# Reading the interface of a minibinder and a TetR-type protein

The target is an HTH tetR-type domain-containing protein from Actinomycetes.

Target sequence: MTWLRDEKSEAAAEKILDAAAELFVERGVATTGMGDIAKAAGCSRATLYRYFDGRGALHRAFVHREARRLGEQVAAEVADIADPAERITDAILASVRAVRETPSLAAWFAVGDAGIASELASTSEVIEVLGVTFLAGTAGGDPAELPRQARWVVRVIVSLLTVPGVDDADERAMVEQFVVPALVPGQAIVPNA

Starting minibinder: EPGLTYFDRKERERKEAARELLKVIRQAVEAHAAGDDDIDKLERLYRQLKEALKNVKKVFFGQ

Predicted starting complex, target first:
């Protein structure tokens, strides 16, 4: 009984988030209300609120789901790249590209909606840990720095999505030159004590 | 009703997995900063870190 209810609840929550994604493209994130989402999902507002306790909760659930999907997709895209610096570079740029090429994600960085995604990404332990998990499997650096490095990578991705570089080559150069060197192990400072 | 749903339970599981991983990393940072050289303790922290990472992958990606 619980098993069947759990599957039904998950399917309904996913359907609600998918309906929201379509509306984000059509109307923008800030201008899409819970009533609009309930109507598009084919449920009552009361039913919608049983799944998401307000628009903020729905926003957070959507962003977390998409961040997990993006993280999995990007990890798969760069899995065969042996060089850690190249792998991290391509992962950052693939993340930026994937968001830009997905209208329901790109909507979060439109003028007027700026800051919503940035605040969620910057304050989410789930998103930070997605970064930690990726870097732990890629860079051989100091584990103590992984959370700070993950927060830095997230800030870089959000920055490029908010204020693009001049072109793709410029963005790659910024990442390669000023971001990735801090993430790949350099020479350890060997103490002479 | 504002009770736990399947989605709320899954989201809680993900937050708990994330917090556990960050906690183990923090413990490793603290041991490193203190110059802790207890090899058995450092090995336990490393194993805990690996387990926490495995759990995040399972909970986040349905491993």
């Amino acid at each position: 009984m619980t098993w069947l209810r759990d599957e039904k609840s998950e399917a309904a929550a996913e359907k609600i988030l998918d309906a929201a994604a379509e509306l984000f493209v059509e109307r923008g994130v800030a201008t899409t209300g819970m009533g609009d989402i309930a109507k598009a999902a084919g449920c009552s507002r009361a039913t919608l609120y049983r799944y998401f306790d307000g628009r903020g909760a729905l926003h957070r659930a959507f962003v977390h789901r998409e961040a997990r999907r993006l993280g999995e997709q990007v990890a798969a895209e760069v899995a065969d790249i042996a060089d850690p610096a190249e792998r991290i570079t391509d992962a950052i740029l693939a993340s930026v590209r994937a968001v830009r090429e997905t209208p329901s994600l790109a909507a979060w960085f439109a003028v007027g909606d700026a800051g919503i995604a940035s605040e969620l990404a910057s304050t989410s332990e789930v998103i930070e840990v997605l970064g930690v998990t990726f870097l732990a499997g890629t860079a051989g650096g100091d584990p103590a720095e992984l959370p700070r490095q993950a927060r830095w990578v997230v800030r870089v991705i959000v920055s490029l999505l908010t204020v693009p570089g001049v072109d793709d080559a410029d963005e790659r150069a910024m990442v390669e030159q000023f971001v990735v060197p801090a993430l790949v192990p350099g020479q350890a400072i060997v103490p002479n004590a | 009703e504002p009770g736990l749903t399947y989605f709320d339970r899954k989201e809680r599981e993900r937050k708990e997995a994330a917090r556990e991983l960050l906690k183990v990393i923090r413990q490793a940072v603290e041991a490193h900063a203190a110059g802790d050289d207890d090899i058995d303790k450092l090995e336990r922290l490393y194993r805990q870190l690996k387990e926490a990472l495995k759990n995040v992958k399972k909970v986040f990606f349905g491993q």

Every structure and every verdict on binding here is a computed prediction, not a measurement.

## Along the binder's two helices

What happens when helix 1 of the binder takes R9N + L22R? The predicted effect is negative, so the starting design remains the parent, the best design so far and the base for the next variant. One swap removes a positive charge, and the other puts one in place of a hydrophobic leucine. Neither design can be placed reliably on the target, so no contacts explain the result, and neither swap can be singled out.

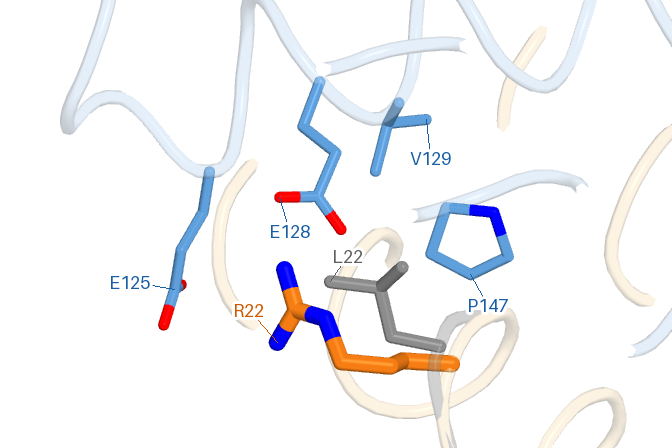
L22R is shown with target E125, E128, V129 and P147, with the old side chain in gray, the new one in orange and target residues in blue. Dashes in these pictures mark polar contacts in a single prediction; the discussion ignores those that don't recur across predictions.

How does F61I fare, near the end of helix 2? It underperforms in silico and is dropped. Isoleucine is still hydrophobic, but it is shorter and lacks the flat ring. Size or shape may matter here, although the binding mode is uncertain with either residue.

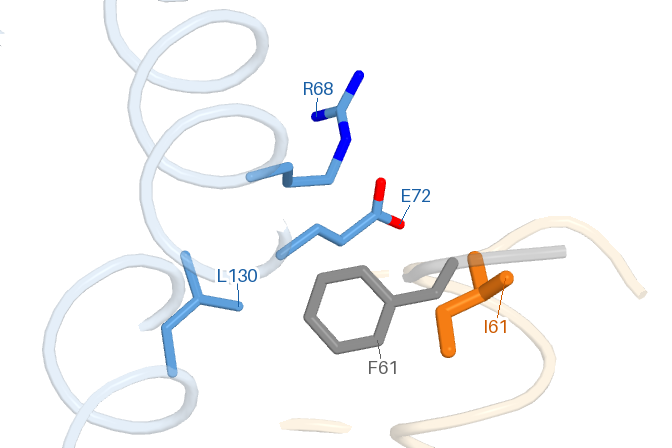
F61I is shown with target R68, E72 and L130.

What about adding a ring to helix 1, with A18F? The calculation disfavors it. Phenylalanine needs much more room than alanine, so crowding is one possibility, but there is no dependable model of the complex to check it against.

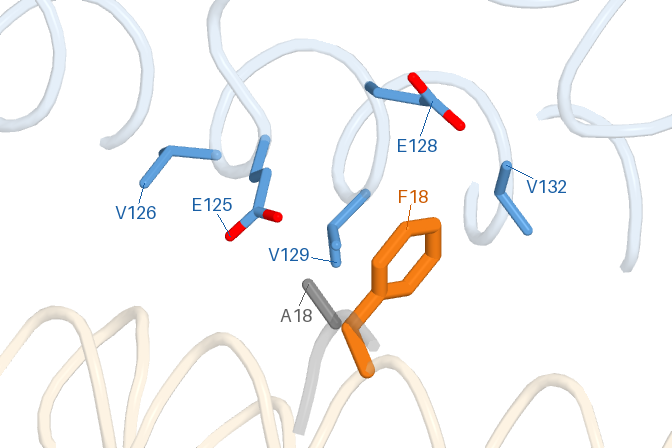
A18F is shown with target E125, V126, E128, V129 and V132.

Does it matter if a ring early in helix 1 becomes a charged chain, as in Y6R? The predicted effect is about neutral, and the parent keeps Y6. The chemistry changes considerably, yet neither version settles into a clear position on the target.

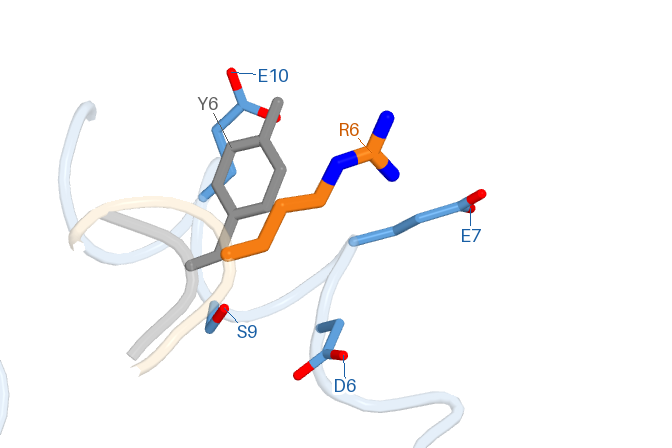
Y6R is shown with target D6, E7, S9 and E10.

Back at binder position 18, what does A18V do? This variant underperforms in silico, again with no trustworthy contacts to read. Valine branches next to the backbone and suits a helix less well than alanine. Taken with A18F, it suggests a preference for a small, helix-friendly residue.

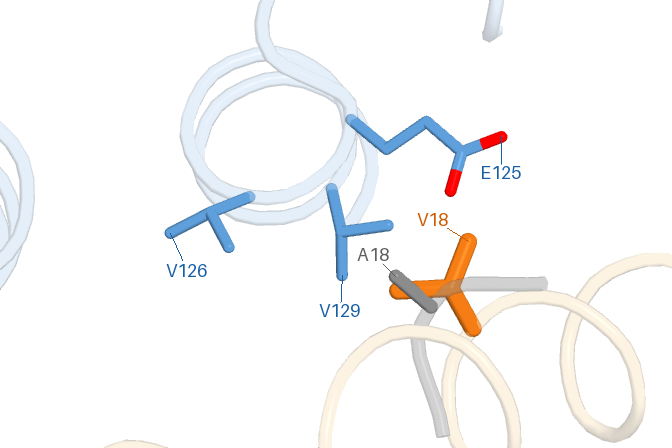
A18V is shown with target E125, V126 and V129.

What do you expect from L21R, one turn further along helix 1? Its predicted effect is negative. Arginine is costly to bury where a leucine would sit comfortably, which could be the reason, but the placement of both designs is too uncertain to say.

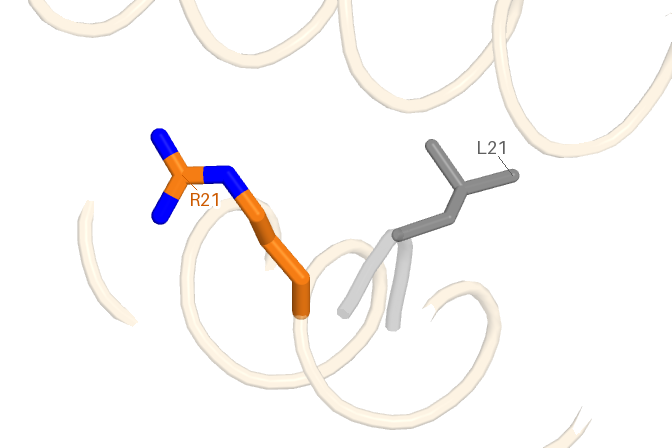
L21R is shown with the old binder laid onto the new pose and no target residue near enough to draw.

And reversing a charge on helix 2, with E51K? The calculation is roughly indifferent, so the binder keeps E51. Both side chains are at home in water and in helices, which may make them interchangeable here. The binding mode stays unresolved.

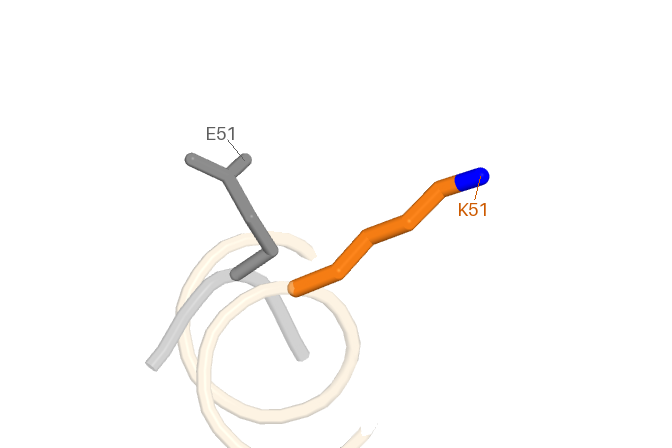
E51K is shown with no target residue near enough to draw.

How do the two helix 1 swaps A18V + L22K behave together? The pair is disfavored by the calculation, and the starting design is still the parent. A18V already underperforms alone, so we cannot tell what the lysine contributes, and there are no reliable contacts to help.

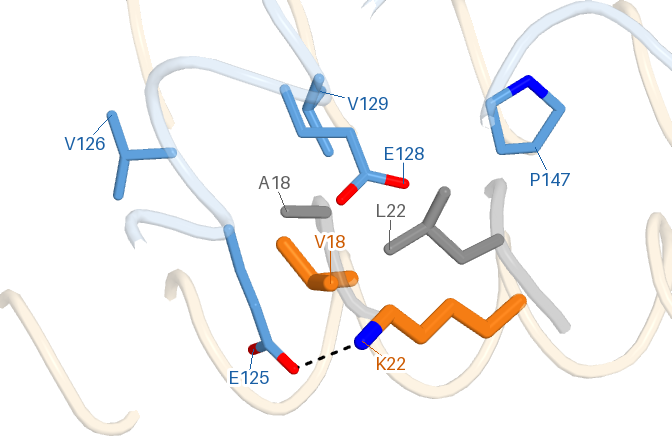
A18V + L22K is shown with target E125, V126, E128, V129 and P147.

## The far end of helix 1

What comes of trimming a side chain, with V29A? The variant outperforms in silico and becomes the parent. With valine the binder has no well-defined position, whereas with alanine it has one, and its A29 rests against target A144. Two alanines facing each other let their backbones come close, so the smaller residue plausibly helps this end of the helix to seat. Alanine's preference for helices may also contribute.

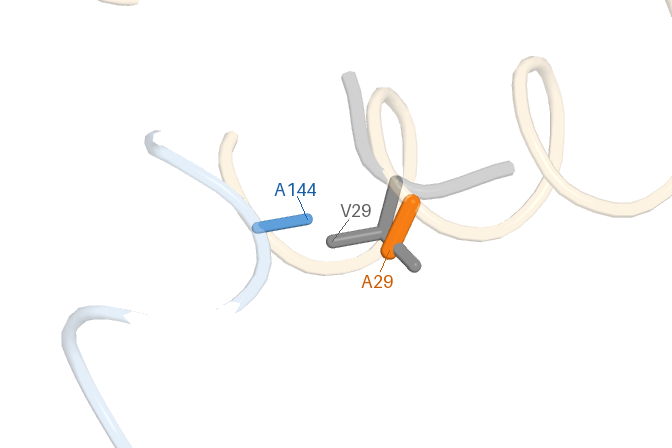
V29A is shown with target A144.

Where does I25L + H32K lead, a turn to either side of that alanine? The predicted effect is positive, and both swaps are carried forward. Binder I25 lies against target A144 and P147, while L25 meets target V132, P143 and P147, a nonpolar patch that may better suit leucine's shape. Binder H32 has no consistent partner, while K32 forms a salt bridge with D142 in a target loop. Meanwhile, binder L53 loses its contact with target T133. The swaps arrive together, so the gain could belong to either or both.

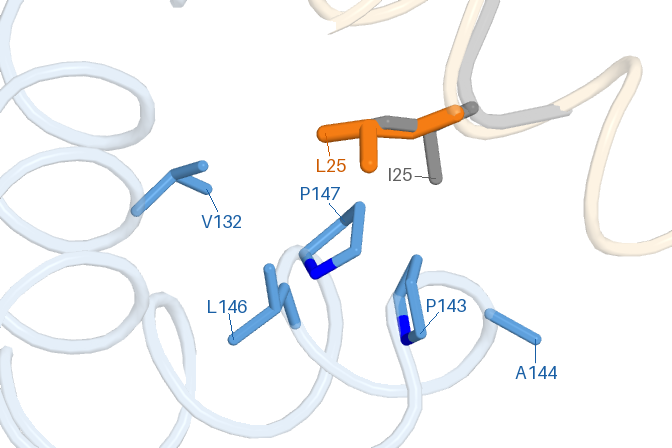
I25L is shown with target V132, P143, A144, L146 and P147.

What if that lysine then turns aromatic, with K32Y? The calculation disfavors the swap, and K32 stays. The salt bridge to target D142 gives way to a glancing touch from tyrosine. An aspartate offers little surface for a ring to cover, so the lost charge pairing is the likely cost.

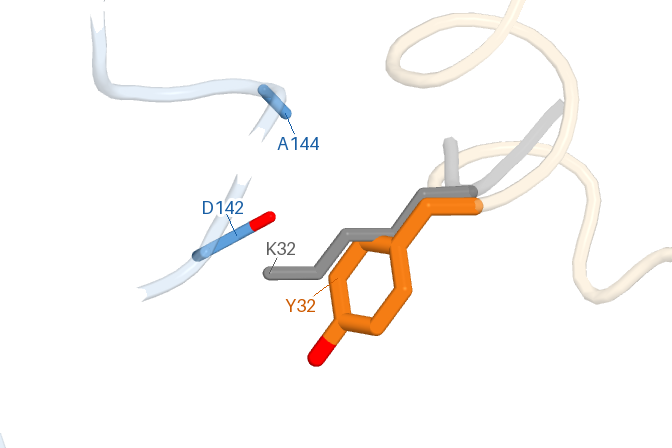
K32Y is shown with target D142 and A144.

## The middle of helix 1

How does the binder respond to L21H? It underperforms in silico by a wide margin. Binder L21 sits against target V129, while histidine only grazes target V129, V132 and T133. The surroundings shift too: binder A28 gains target P143 and binder L53 regains target T133, but binder L25 loses target V132 and binder L49 loses target P143. Since arginine is also disfavored here, the position seems to need a nonpolar side chain to cover the target's valine.

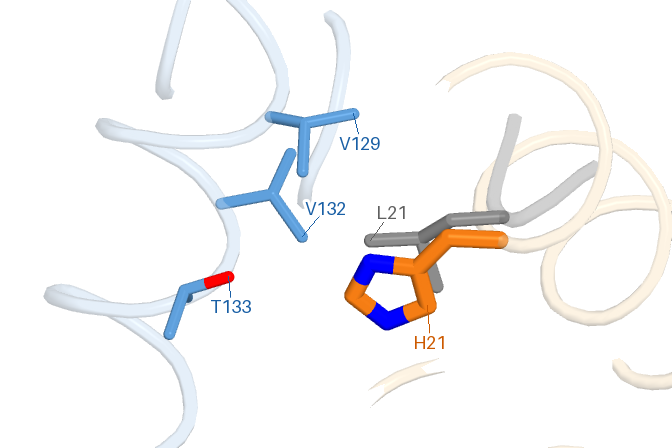
L21H is shown with target V129, V132 and T133.

What would you guess for L22Q + L25I? The predicted effect is strongly negative, and both leucines are kept. In the parent, L22 spans target E125, E128, V129 and P147, and L25 covers target V132, P143 and P147. The variant can no longer be positioned with confidence. An earlier parent holds its position with I25, and every variant with a polar or charged residue at binder position 22 underperforms, so suspicion leans toward the glutamine. No variant changes L22 alone, however.

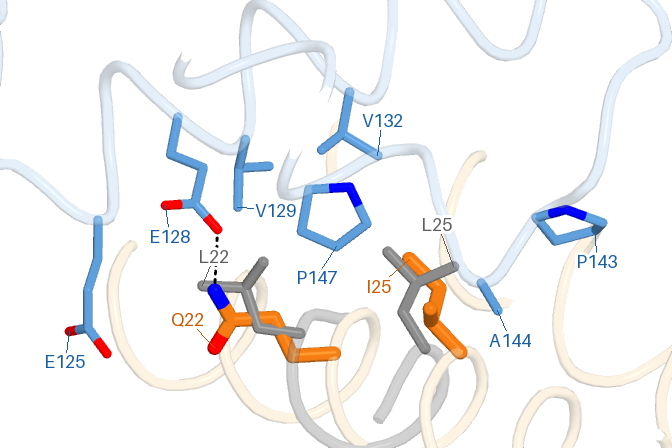
L22Q + L25I is shown with target E125, E128, V129, V132, P143, A144 and P147.

## The face of helix 2

Returning to the end of helix 2, what does F61L do? It is heavily disfavored by the calculation. The ring of binder F61 contacts target R68, E72 and L130, and leucine keeps only E72. A broad aromatic face can lie along the carbon stems of charged side chains while also reaching a hydrophobic neighbor. Losing that reach would account for both this result and F61I.

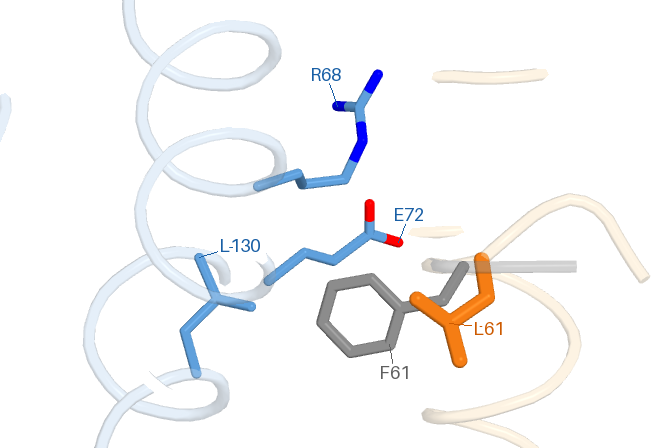
F61L is shown with target R68, E72 and L130.

And L49Y, earlier in the same helix? This variant outperforms in silico and takes over as the parent. Binder L49 touches target P143, and tyrosine keeps that contact while extending to target L146. In addition, binder K32 gains a salt bridge with target E145, and binder L53 returns to target T133. The larger ring probably fills out the nonpolar patch and may help its neighbors settle.

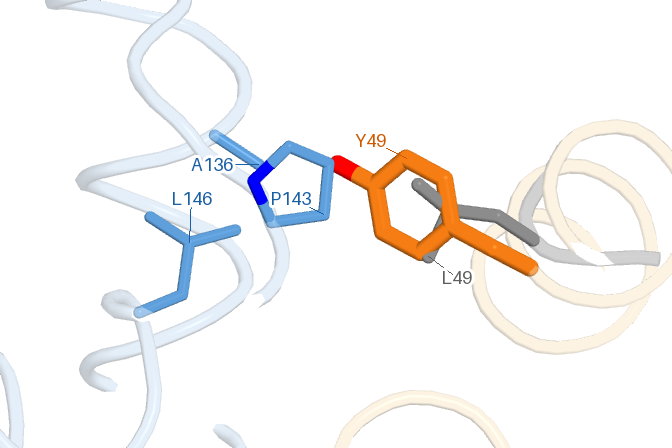
L49Y is shown with target A136, P143 and L146.

## The beginning of helix 1

What follows from removing a negative charge, with D8Q? The calculation favors it, and the swap is kept. Binder D8 makes no lasting contact with the target. Q8 hydrogen-bonds to the backbone of target R50 and Y51 and leans against Y51, while binder E11 picks up a salt bridge with target R68. Glutamine is longer than aspartate and can donate hydrogen bonds as well as accept them, which may be what lets it engage this backbone.

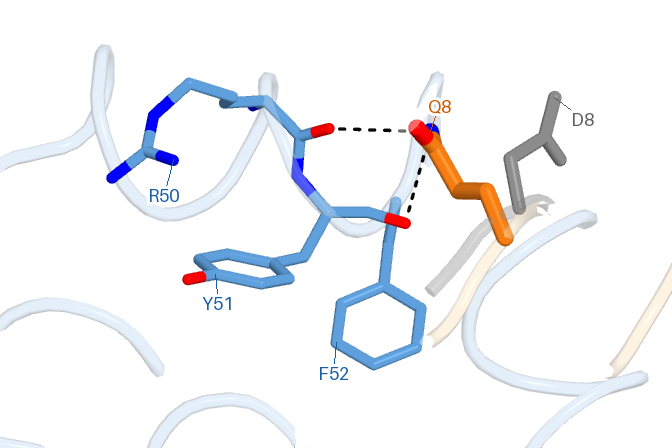
D8Q is shown with target R50, Y51 and F52.

## The whole interface

The best design of the series carries D8Q + I25L + V29A + H32K + L49Y, and it far outperforms the starting design in silico.

Final sequence: EPGLTYFQRKERERKEAARELLKVLRQAAEAKAAGDDDIDKLERLYRQYKEALKNVKKVFFGQ

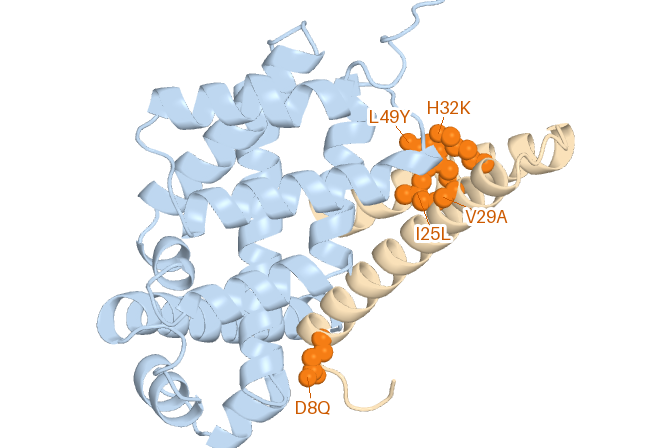
The final complex is shown with the target in pale blue, the binder in pale orange and the side chains that differ from the start as orange spheres.

So what does this target want from a binder? At the center, the predictions favor leucines at binder positions 21, 22 and 25, which together cover target V129, V132, P143 and P147. To either side they favor small residues: binder A18 against target E125 and V129, and binder A29 against target A144. On helix 2 they favor aromatic reach, with Y49 on target P143 and L146, and F61 across target R68, E72 and L130.

Toward the ends of helix 1, the predictions favor polar side chains with definite partners. Binder K32 pairs with target D142 and E145, and binder Q8 with the backbone of target R50 and Y51. Other modelled contacts, such as binder F7 on target A13, F52 and A61, or binder F60 on target R68, V126, V129 and L130, involve positions that are never varied, so their weight is unknown.

The calculation disfavors polar or charged residues among the central leucines, most clearly at binder position 21. It also argues against extra bulk at binder positions 18 and 29, against trading the charge of K32 for a ring, and against trading the ring of F61 for a shorter aliphatic side chain.